# Mutations in a nanobody directed at a DinB-like protein

The target was a DinB-like domain-containing protein from unclassified Chloroflexota, possibly a single domain of it: MNFDVYIQVKRTGRTHAHVPDFPGCNWLADTPEIAWDRAEMSISAHLSWLRKYSLLKLPEDVSVIPCLVQRHKSCAREGNLIGFFESEREPVSTEEIPNFLDLMKCARIDLLAQVHDLPEEILHWKPEPDSWSIEETLRHVAGAERWYLTRILEPATIPHFKPCKSVWKRLEMVRAVVLDCLSMLSKVERSVVVADESGELWSARKVFRRYVEHEREHTAHTQEILELYKSSR

The starting binder was a nanobody (VHH): QVQLVEYGGGSVQAGGYLRLSCVASGSTSRIKYTGWYRQAPGKERELVASIYDDGSTDYADSVKGRFTISRDNAKNTVYLQMNSLKPEDTAVYYCAALKLGGGVLTYWGQGTQVTVSS

A model of the two together, with the target as the first chain:
Amino acid sequence: MNFDVYIQVKRTGRTHAHVPDFPGCNWLADTPEIAWDRAEMSISAHLSWLRKYSLLKLPEDVSVIPCLVQRHKSCAREGNLIGFFESEREPVSTEEIPNFLDLMKCARIDLLAQVHDLPEEILHWKPEPDSWSIEETLRHVAGAERWYLTRILEPATIPHFKPCKSVWKRLEMVRAVVLDCLSMLSKVERSVVVADESGELWSARKVFRRYVEHEREHTAHTQEILELYKSSR
Amino acid sequence: QVQLVEYGGGSVQAGGYLRLSCVASGSTSRIKYTGWYRQAPGKERELVASIYDDGSTDYADSVKGRFTISRDNAKNTVYLQMNSLKPEDTAVYYCAALKLGGGVLTYWGQGTQVTVSS
């Protein structure tokens, strides 16, 4: 099975690889050569994640054939490898939306399984004075969800999120609004490619990918904080 | 959406041959997989043969060496050549396609009857 790989290479050689056809399938490497060497393993790991949630019905022995489609400079600021892929110009169809929402829900299940029921001590613990706690990481996840909507929706059309002290309630309330907004995207909102203030390009397809990637990235981040906490004891 | 229609089913004597066609229409870009499945009365649906976008193929052990899956991309058609047919090959044959779209979209044909008499 062919897997279309898009790579972004910084001046330093640091590389971010993506398979946009499988939203959330991405990896980092120090060089393009290392990124390419990791492609089969990274794609196979993502297929296992999809099977864990019954999101993929392929034989377990399916061949993984990475195909380099595009290699370009990052169009984002220095230190941000998030780009816009040519495949993401394709309008999102209404039949695709439930699949995107399911990926987002499964990514949230992974995040909450890491961190639910943590004691206040662990939730607020910081590895270093200038690093994030798990609670701060979760508040960032919730805060970013509105920002992703504003890439393709007029801010005035997005319901305001009521303040709440509980990060768990904040996550729940914000996600409920996000899922509702994404389920009701108009044909225009599913189809446009827009530039933000910095000239970064956005589409509905990119927004869905970023929701899944961002959640999984911070799931790994909370796991790191937990491991550091355990090691510090 | 993708629509799949199977053609080429029918009745044949044991040792005979049939060729099934699965014709895809609609939004057929990014189809990654097409498979032939069969279901005999009172049995679960089983995979018979599959073909991926890279041209690789898989077969059920019961049909290896007798059945051949192939693809014509210009016609959006996948074929199942069935040789040396046996009475146990009697089933409804279904075509299924896997398309990418926010993950995986799976489409099924209506099925075509294959009957092999002794």
């Amino acid at each position: 099975m062919n897997f279309d790989v898009y790579i972004q290479v910084k001046r330093t050689g640091r590389t971010h690889a993506h398979v946009p056809d499988f939203p959330g399938c991405n990896w980092l490497a120090d060089t393009p050569e290392i990124a390419w060497d990791r492609a089969e393993m990274s794609i196979s790991a993502h297929l296992s994640w999809l099977r864990k949630y019954s999101l993929l019905k392929l034989p377990e022995d399916v061949s993984v054939i990475p195909c380099l489609v595009q290699r370009h400079k990052s169009c984002a600021r220095e230190g941000n490898l998030i780009g816009f892929f040519e495949s993401e110009r394709e309008p999102v169809s209404t039949e695709e939306i439930p699949n995107f929402l399911d990926l987002m829900k499964c990514a949230r299940i992974d995040l909450l399984a890491q961190v639910h029921d943590l004691p206040e001590e662990i939730l607020h613990w910081k590895p270093e004075p200038d690093s994030w706690s798990i609670e701060e990481t979760l508040r960032h996840v919730a805060g970013a969800e509105r920002w992703y909507l504003t890439r393709i929706l007029e801010p005035a059309t997005i319901p305001h999120f009521k303040p709440c002290k509980s990060v768990w309630k904040r996550l729940e309330m914000v996600r409920a609004v996000v899922l509702d907004c994404l389920s009701m995207l108009s044909k225009v909102e599913r189809s446009v490619v827009v530039a933000d203030e910095s000239g970064e390009l956005w589409s509905a397809r990119k927004v869905f990918r970023r929701y899944v990637e961002h959640e999984r990235e911070h799931t790994a981040h909370t796991q790191e904080i937990l491991e550091l906490y355990k090691s510090s004891r | 959406q993708v629509q799949l229609v199977e053609y080429g089913g029918g009745s044949v004597q044991a040792g005979g041959y049939l060729r099934l066609s699965c014709v895809a229409s609609g939004s057929t870009s990014r189809i990654k997989y097409t498979g032939w499945y069969r279901q005999a009365p009172g049995k679960e649906r089983e995979l018979v043969a599959s073909i991926y976008d890279d041209g690789s193929t898989d077969y059920a052990d019961s049909v290896k060496g007798r059945f051949t899956i192939s693809r014509d991309n210009a016609k959006n058609t996948v074929y199942l050549q069935m040789n040396s047919l046996k009475p146990e090959d009697t089933a409804v044959y279904y075509c299924a396609a896997l398309k990418l779209g926010g993950g995986v979209l799976t489409y099924w044909g209506q099925g075509t009857q294959v009957t092999v008499s002794s």

Residues are numbered sequentially along each chain, without an antibody numbering scheme. All structures and binding effects are computed estimates that would need testing in the laboratory.

In the starting model, the binder's CDR1 and CDR2 met the target's N-terminal strand at M1 and N2, and a target loop around L58 and V62. CDR3 reached target loop residues D21, F22 and L56, along with E95 and N99 in a helix. Each round was built on and compared with the best design so far, called the reference.

## The N-terminal strand and the CDR3 patch

In round 1, the binder bearing K32N, Y52F and D53H was predicted to stick to the target less well than the reference. Binder K32 (CDR1) and D53 (CDR2) had rested against target M1 and hydrogen-bonded to the backbone of N2, while binder Y52 (CDR2) touched target M1 and V62. Shortening the lysine or replacing the aspartate may have disturbed those bonds, but the variant could not be placed reliably and no single mutation could be blamed.

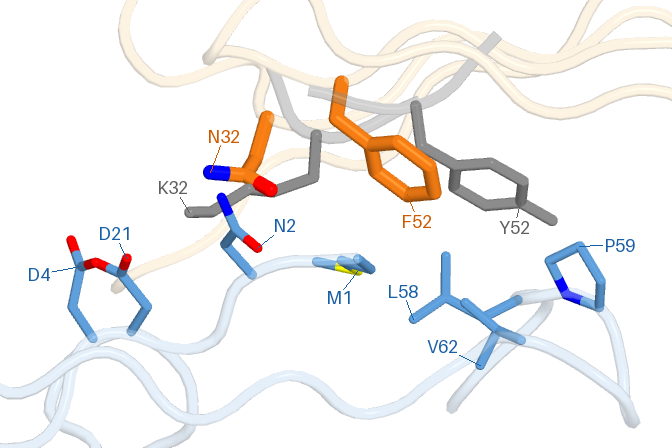
Binder mutations Y52F and K32N near target M1, N2 and V62, with old side chains gray, new ones orange and target residues blue. These views use one predicted model apiece and draw its polar contacts as dashes; the text counts only contacts that most of the models share.

In round 2, the verdict on Y52L, V104W and L105R was improved predicted binding, and this variant became the reference. In CDR3, binder V104 had touched target L56. The much larger tryptophan spread across target F22, P23, L50, L55, L56, N99 and L103, a mostly nonpolar patch suited to an aromatic ring. It kept a backbone hydrogen bond to target N99 and added bonds to the backbones of D21 and L55. Binder R105 stayed against target E95 and bonded to its backbone, while binder L52 kept target M1 but lost V62.

The binder also shifted, gaining a salt bridge from its R30 to target D4 and contacts with target P59, but losing the bonds from its K32 and D53 to target N2. Tryptophan burial is a plausible source of the gain, although it was not tested alone.

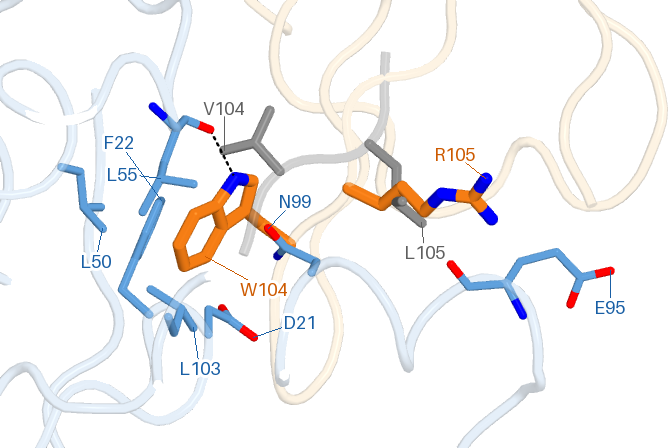
V104W and L105R in the binder, with target F22, L50, L55, E95, N99 and L103.

In round 3, with D58H, G102I and W104L, the modelled association deteriorated sharply, leaving no dependable structure. Binder D58 (CDR2) had lain near the like-charged target D61, and the backbone of binder G102 (CDR3) had bonded to target D21 and R205. Isoleucine may have crowded that backbone, and leucine would cover less of the nonpolar patch than tryptophan, but the effects could not be separated.

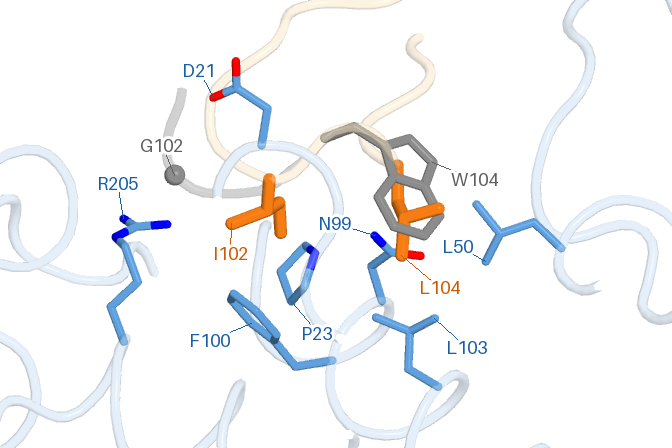
W104L and G102I laid onto the earlier design's pose, near target D21, P23, L50, L103 and R205.

## Around target D21 and D61

In round 4, the binder bearing G101R was predicted to bind far worse than the reference. Binder G101 in CDR3 had hydrogen-bonded to target D21 through its backbone. Although arginine complements aspartate in charge, the variant found no convincing placement, suggesting that the loop needed glycine's small size or flexibility.

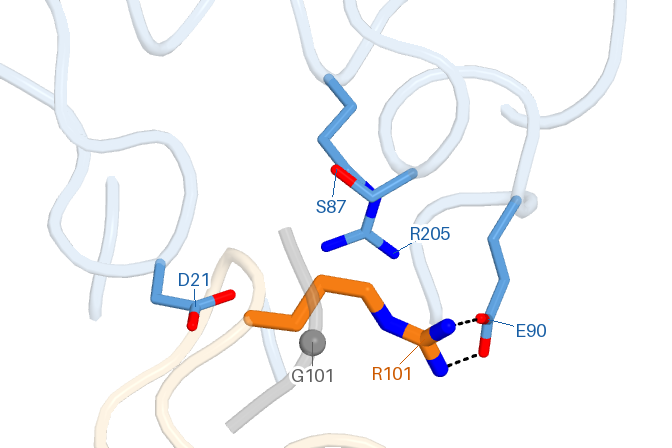
G101R in the binder, near target D21, S87, E90 and R205.

In round 5, the verdict on R30A, L52E and L98Q was greatly reduced predicted binding, with the binder's position left uncertain. Alanine could not make the salt bridges from binder R30 (CDR1) to target D4 and D21. The other mutations put polar groups where binder L52 had touched target M1 and binder L98 (CDR3) had touched target L56. Any of these could have contributed.

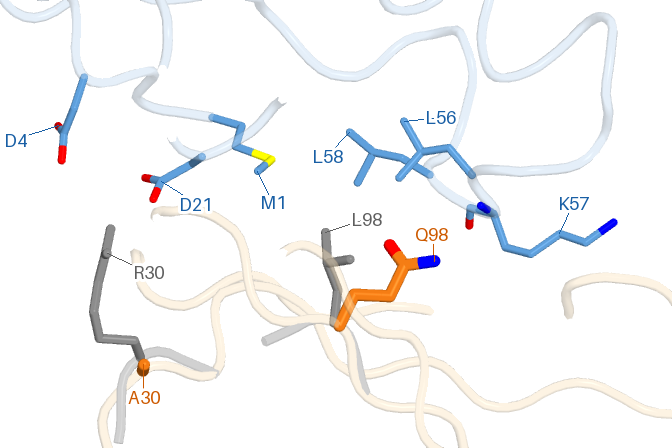
L98Q and R30A laid onto the earlier design's pose, with target D4, D21, L56 and L58.

In round 6, with D58H alone, the modelled association improved, and the mutation was carried forward. Histidine removed the negative charge facing target D61, hydrogen-bonded to that residue and lay against target P59. Exchanging repulsion for a polar partner probably explained the gain. Elsewhere, binder Y37 reached target K57 and binder L98 reached target L58, while the bridge from binder R30 to target D4 was lost. The result suggested that the other mutations had caused the decline in round 3.

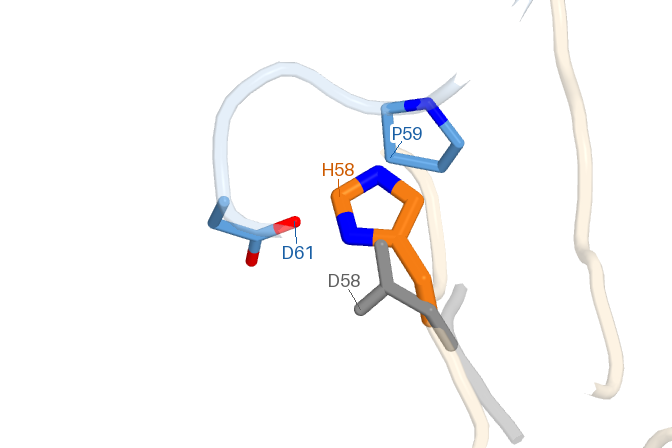
D58H in the binder, beside target P59 and D61.

In round 7, the binder bearing G101R, now alongside H58, was again predicted to bind far worse than the reference. The glycine had still been bonded to target D21 through its backbone, and the arginine variant again gave no trustworthy complex. The change in CDR2 evidently did not offset the cost in CDR3.

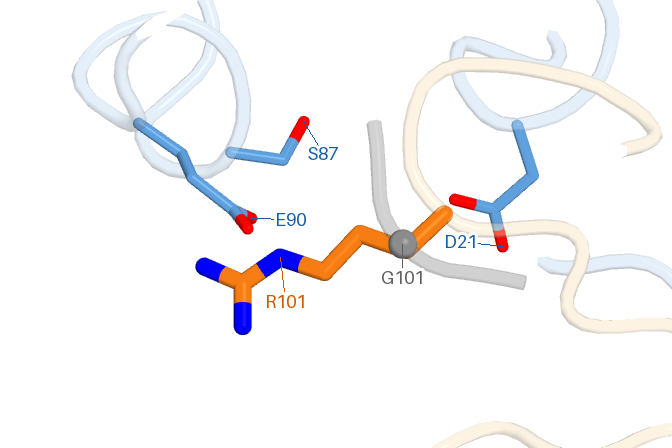
G101R in the binder, with target D21, S87 and E90.

## Along the CDR3 loop

In round 8, the verdict on K99E was a large drop in predicted binding. Binder K99 had made no persistent contact with the target and the variant had no reliable placement, so contacts did not explain the result. The charge reversal might have altered the loop's shape or been repelled at a distance by acidic target residues.

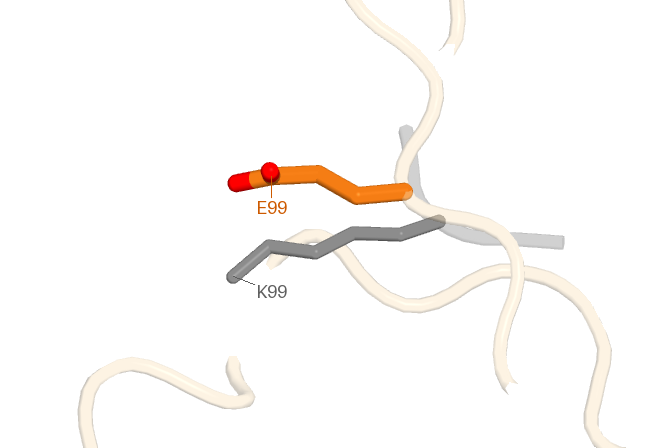
K99E in the binder, with no target residue close enough to be drawn.

In round 9, with Y33F, L98Y and L100Y, the modelled association deteriorated greatly, and no binding arrangement was well supported. Binder Y33 (CDR1) had lain against target L58 and P59, binder L98 against target L56 and L58, and binder L100 against target D21 and F22. The new tyrosines may have been too bulky for the leucine sites, although the hydroxyl lost at binder position 33 could also have mattered.

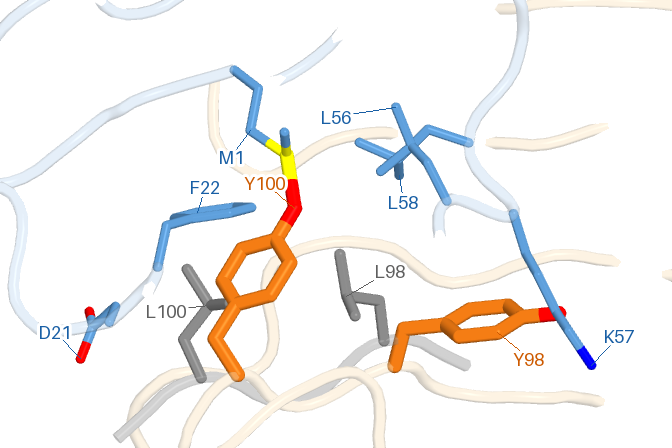
L100Y and L98Y in the binder, near target D21, F22, L56 and L58.

In round 10, the binder bearing G102K was predicted to hold the target far less well than the reference and could not be positioned with confidence. The backbone of binder G102 had bonded to target D21 and R205. Lysine might have been repelled by that arginine, but a lack of room for a side chain would also fit the isoleucine variant of round 3.

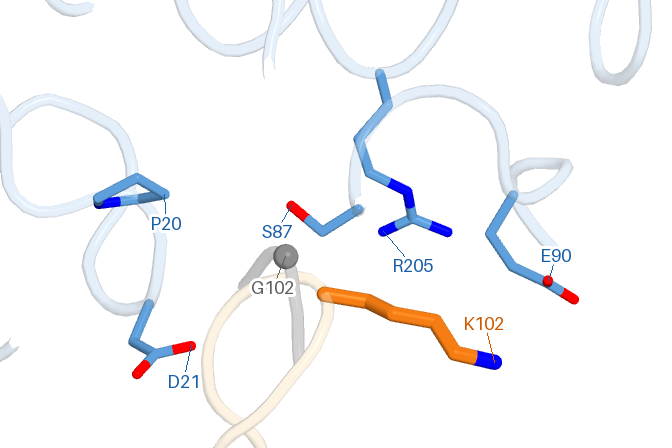
G102K in the binder, near target P20, D21, E90 and R205.

In round 11, the verdict on R105Y was much weaker predicted binding, without a settled structure. Binder R105 had rested against target E95. No salt bridge had been modelled there, but a flexible, positive side chain may have suited this acidic neighbour better than a neutral ring.

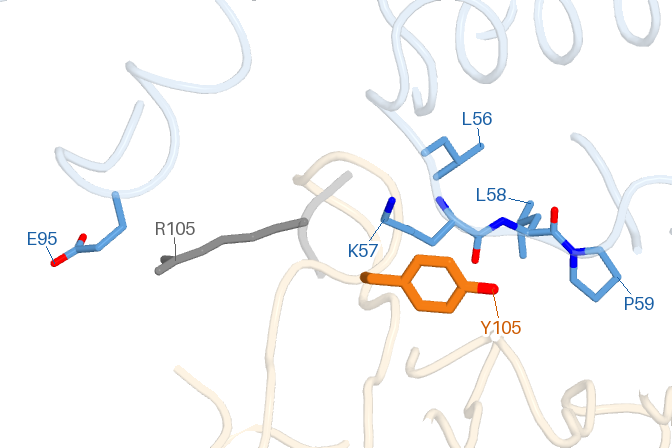
R105Y laid onto the earlier design's pose, with target E95 and L56 to P59.

In round 12, with G103V, the modelled association worsened markedly. Binder G103 had formed a backbone-to-backbone hydrogen bond with target P20. Valine instead touched target P23, E96 and F100, while the bonds from binder G101 to target D21 and from binder G102 to target R205 disappeared, as did the contact between binder Y37 and target K57. The added side-chain contacts apparently did not compensate for disrupting the glycine segment.

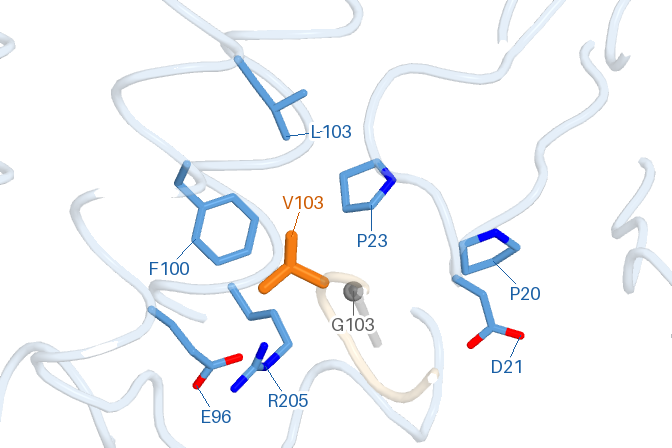
G103V in the binder, among target P20, D21, P23, E96 and F100.

## Target F22 and its surroundings

In round 13, the binder bearing L100V was predicted to stick far better than the reference, and replaced it. Valine touched target D21 and F22 just as leucine had, so local contacts alone did not explain the gain. Elsewhere, binder R30 regained its bridge to target D4, and binder L52 and D53 gained contact with target V62 and M1, respectively. Binder framework residues Y37 and L47 lost their contacts with target K57 and P59. The shorter side chain may have let CDR1 and CDR2 settle more closely.

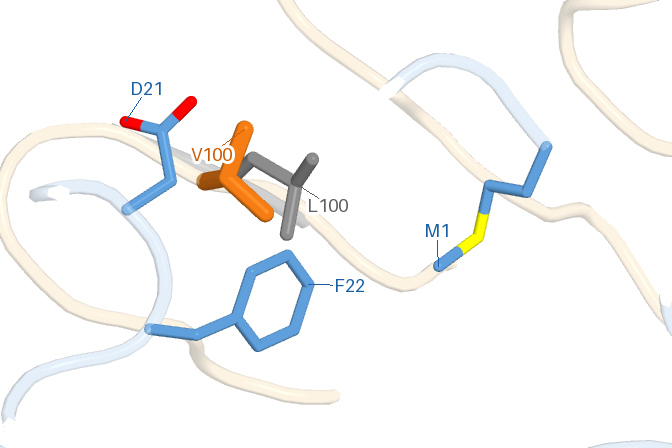
L100V in the binder, beside target M1, D21 and F22.

In round 14, the verdict on V100P was steeply reduced predicted binding. Proline kept target D21 but lost F22, and the binder shifted. Binder L52 left target M1, and binder H58 lost target P59 and its bond to D61, although binder W104 and R105 reached target M1 and E96, respectively. Proline's constrained backbone probably reshaped CDR3, so small size alone was not enough.

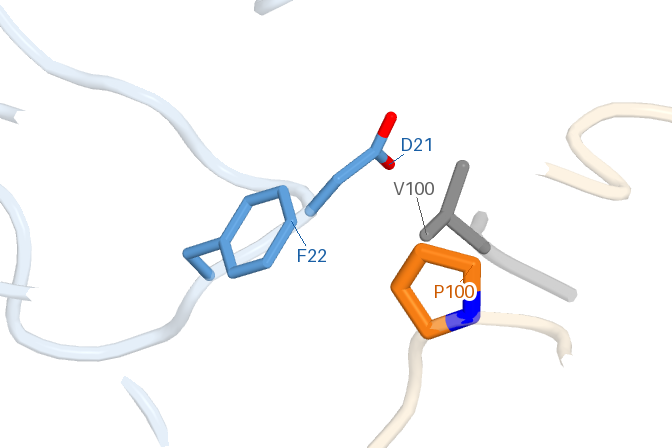
V100P in the binder, next to target D21 and F22.

In round 15, with S50M, H58M and W104Q, the modelled association fell away sharply and yielded no credible placement. Binder S50 (CDR2) had only grazed target P59. Methionine at binder position 58 could not reproduce histidine's bond to target D61, and glutamine at 104 offered a smaller, polar group to the patch around target F22 and L55. Both losses were plausible causes, but neither was isolated.

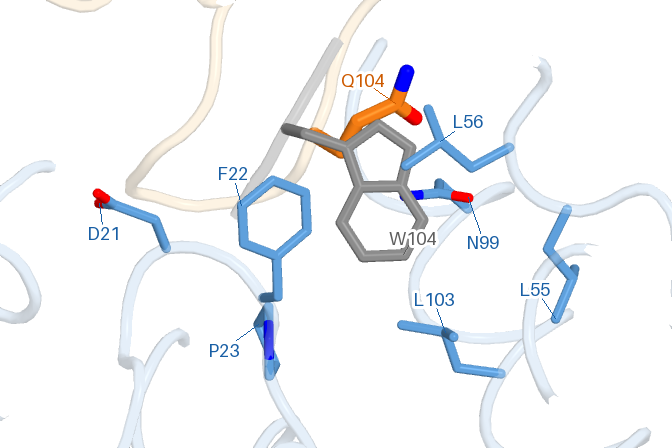
W104Q laid onto the earlier design's pose, among target F22, P23, L55, L56 and L103.

## What the target favors in a binder

The best design came from round 13 and carried Y52L, D58H, L100V, V104W and L105R. It was predicted to bind far better than the starting nanobody, with a confidently modelled interface.

Its sequence was: QVQLVEYGGGSVQAGGYLRLSCVASGSTSRIKYTGWYRQAPGKERELVASILDDGSTHYADSVKGRFTISRDNAKNTVYLQMNSLKPEDTAVYYCAALKVGGGWRTYWGQGTQVTVSS

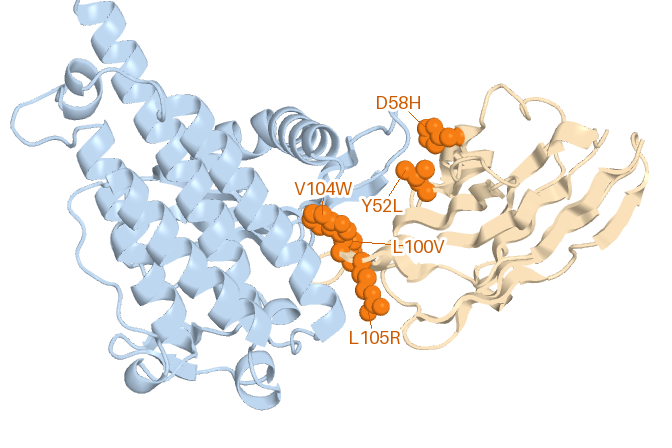
The final complex, with the target pale blue, the binder pale orange and side chains that differ from the start as orange spheres.

The predictions favor a CDR3 with compact, nonpolar valine at binder position 100 against target D21 and F22, followed by glycines at 101 to 103, whose backbones bond to target D21 and R205. Arginine suits binder position 105, beside target E95. Tryptophan at binder position 104 covers the patch formed by target F22, P23, L50, L55, L56 and L103, though it was only ever varied alongside other mutations.

In CDR2, the predictions favor histidine over aspartate at binder position 58, opposite target D61. The best model also pairs binder R30 with target D4 and D21, gathers binder K32, L52, D53 and D54 around target M1, and sets binder L98 against target L56, although these were not tested singly. The predictions argue against side chains in the binder's glycine segment, proline at 100, tyrosine at 105 and glutamate at 99, even though the lysine there made no steady contact.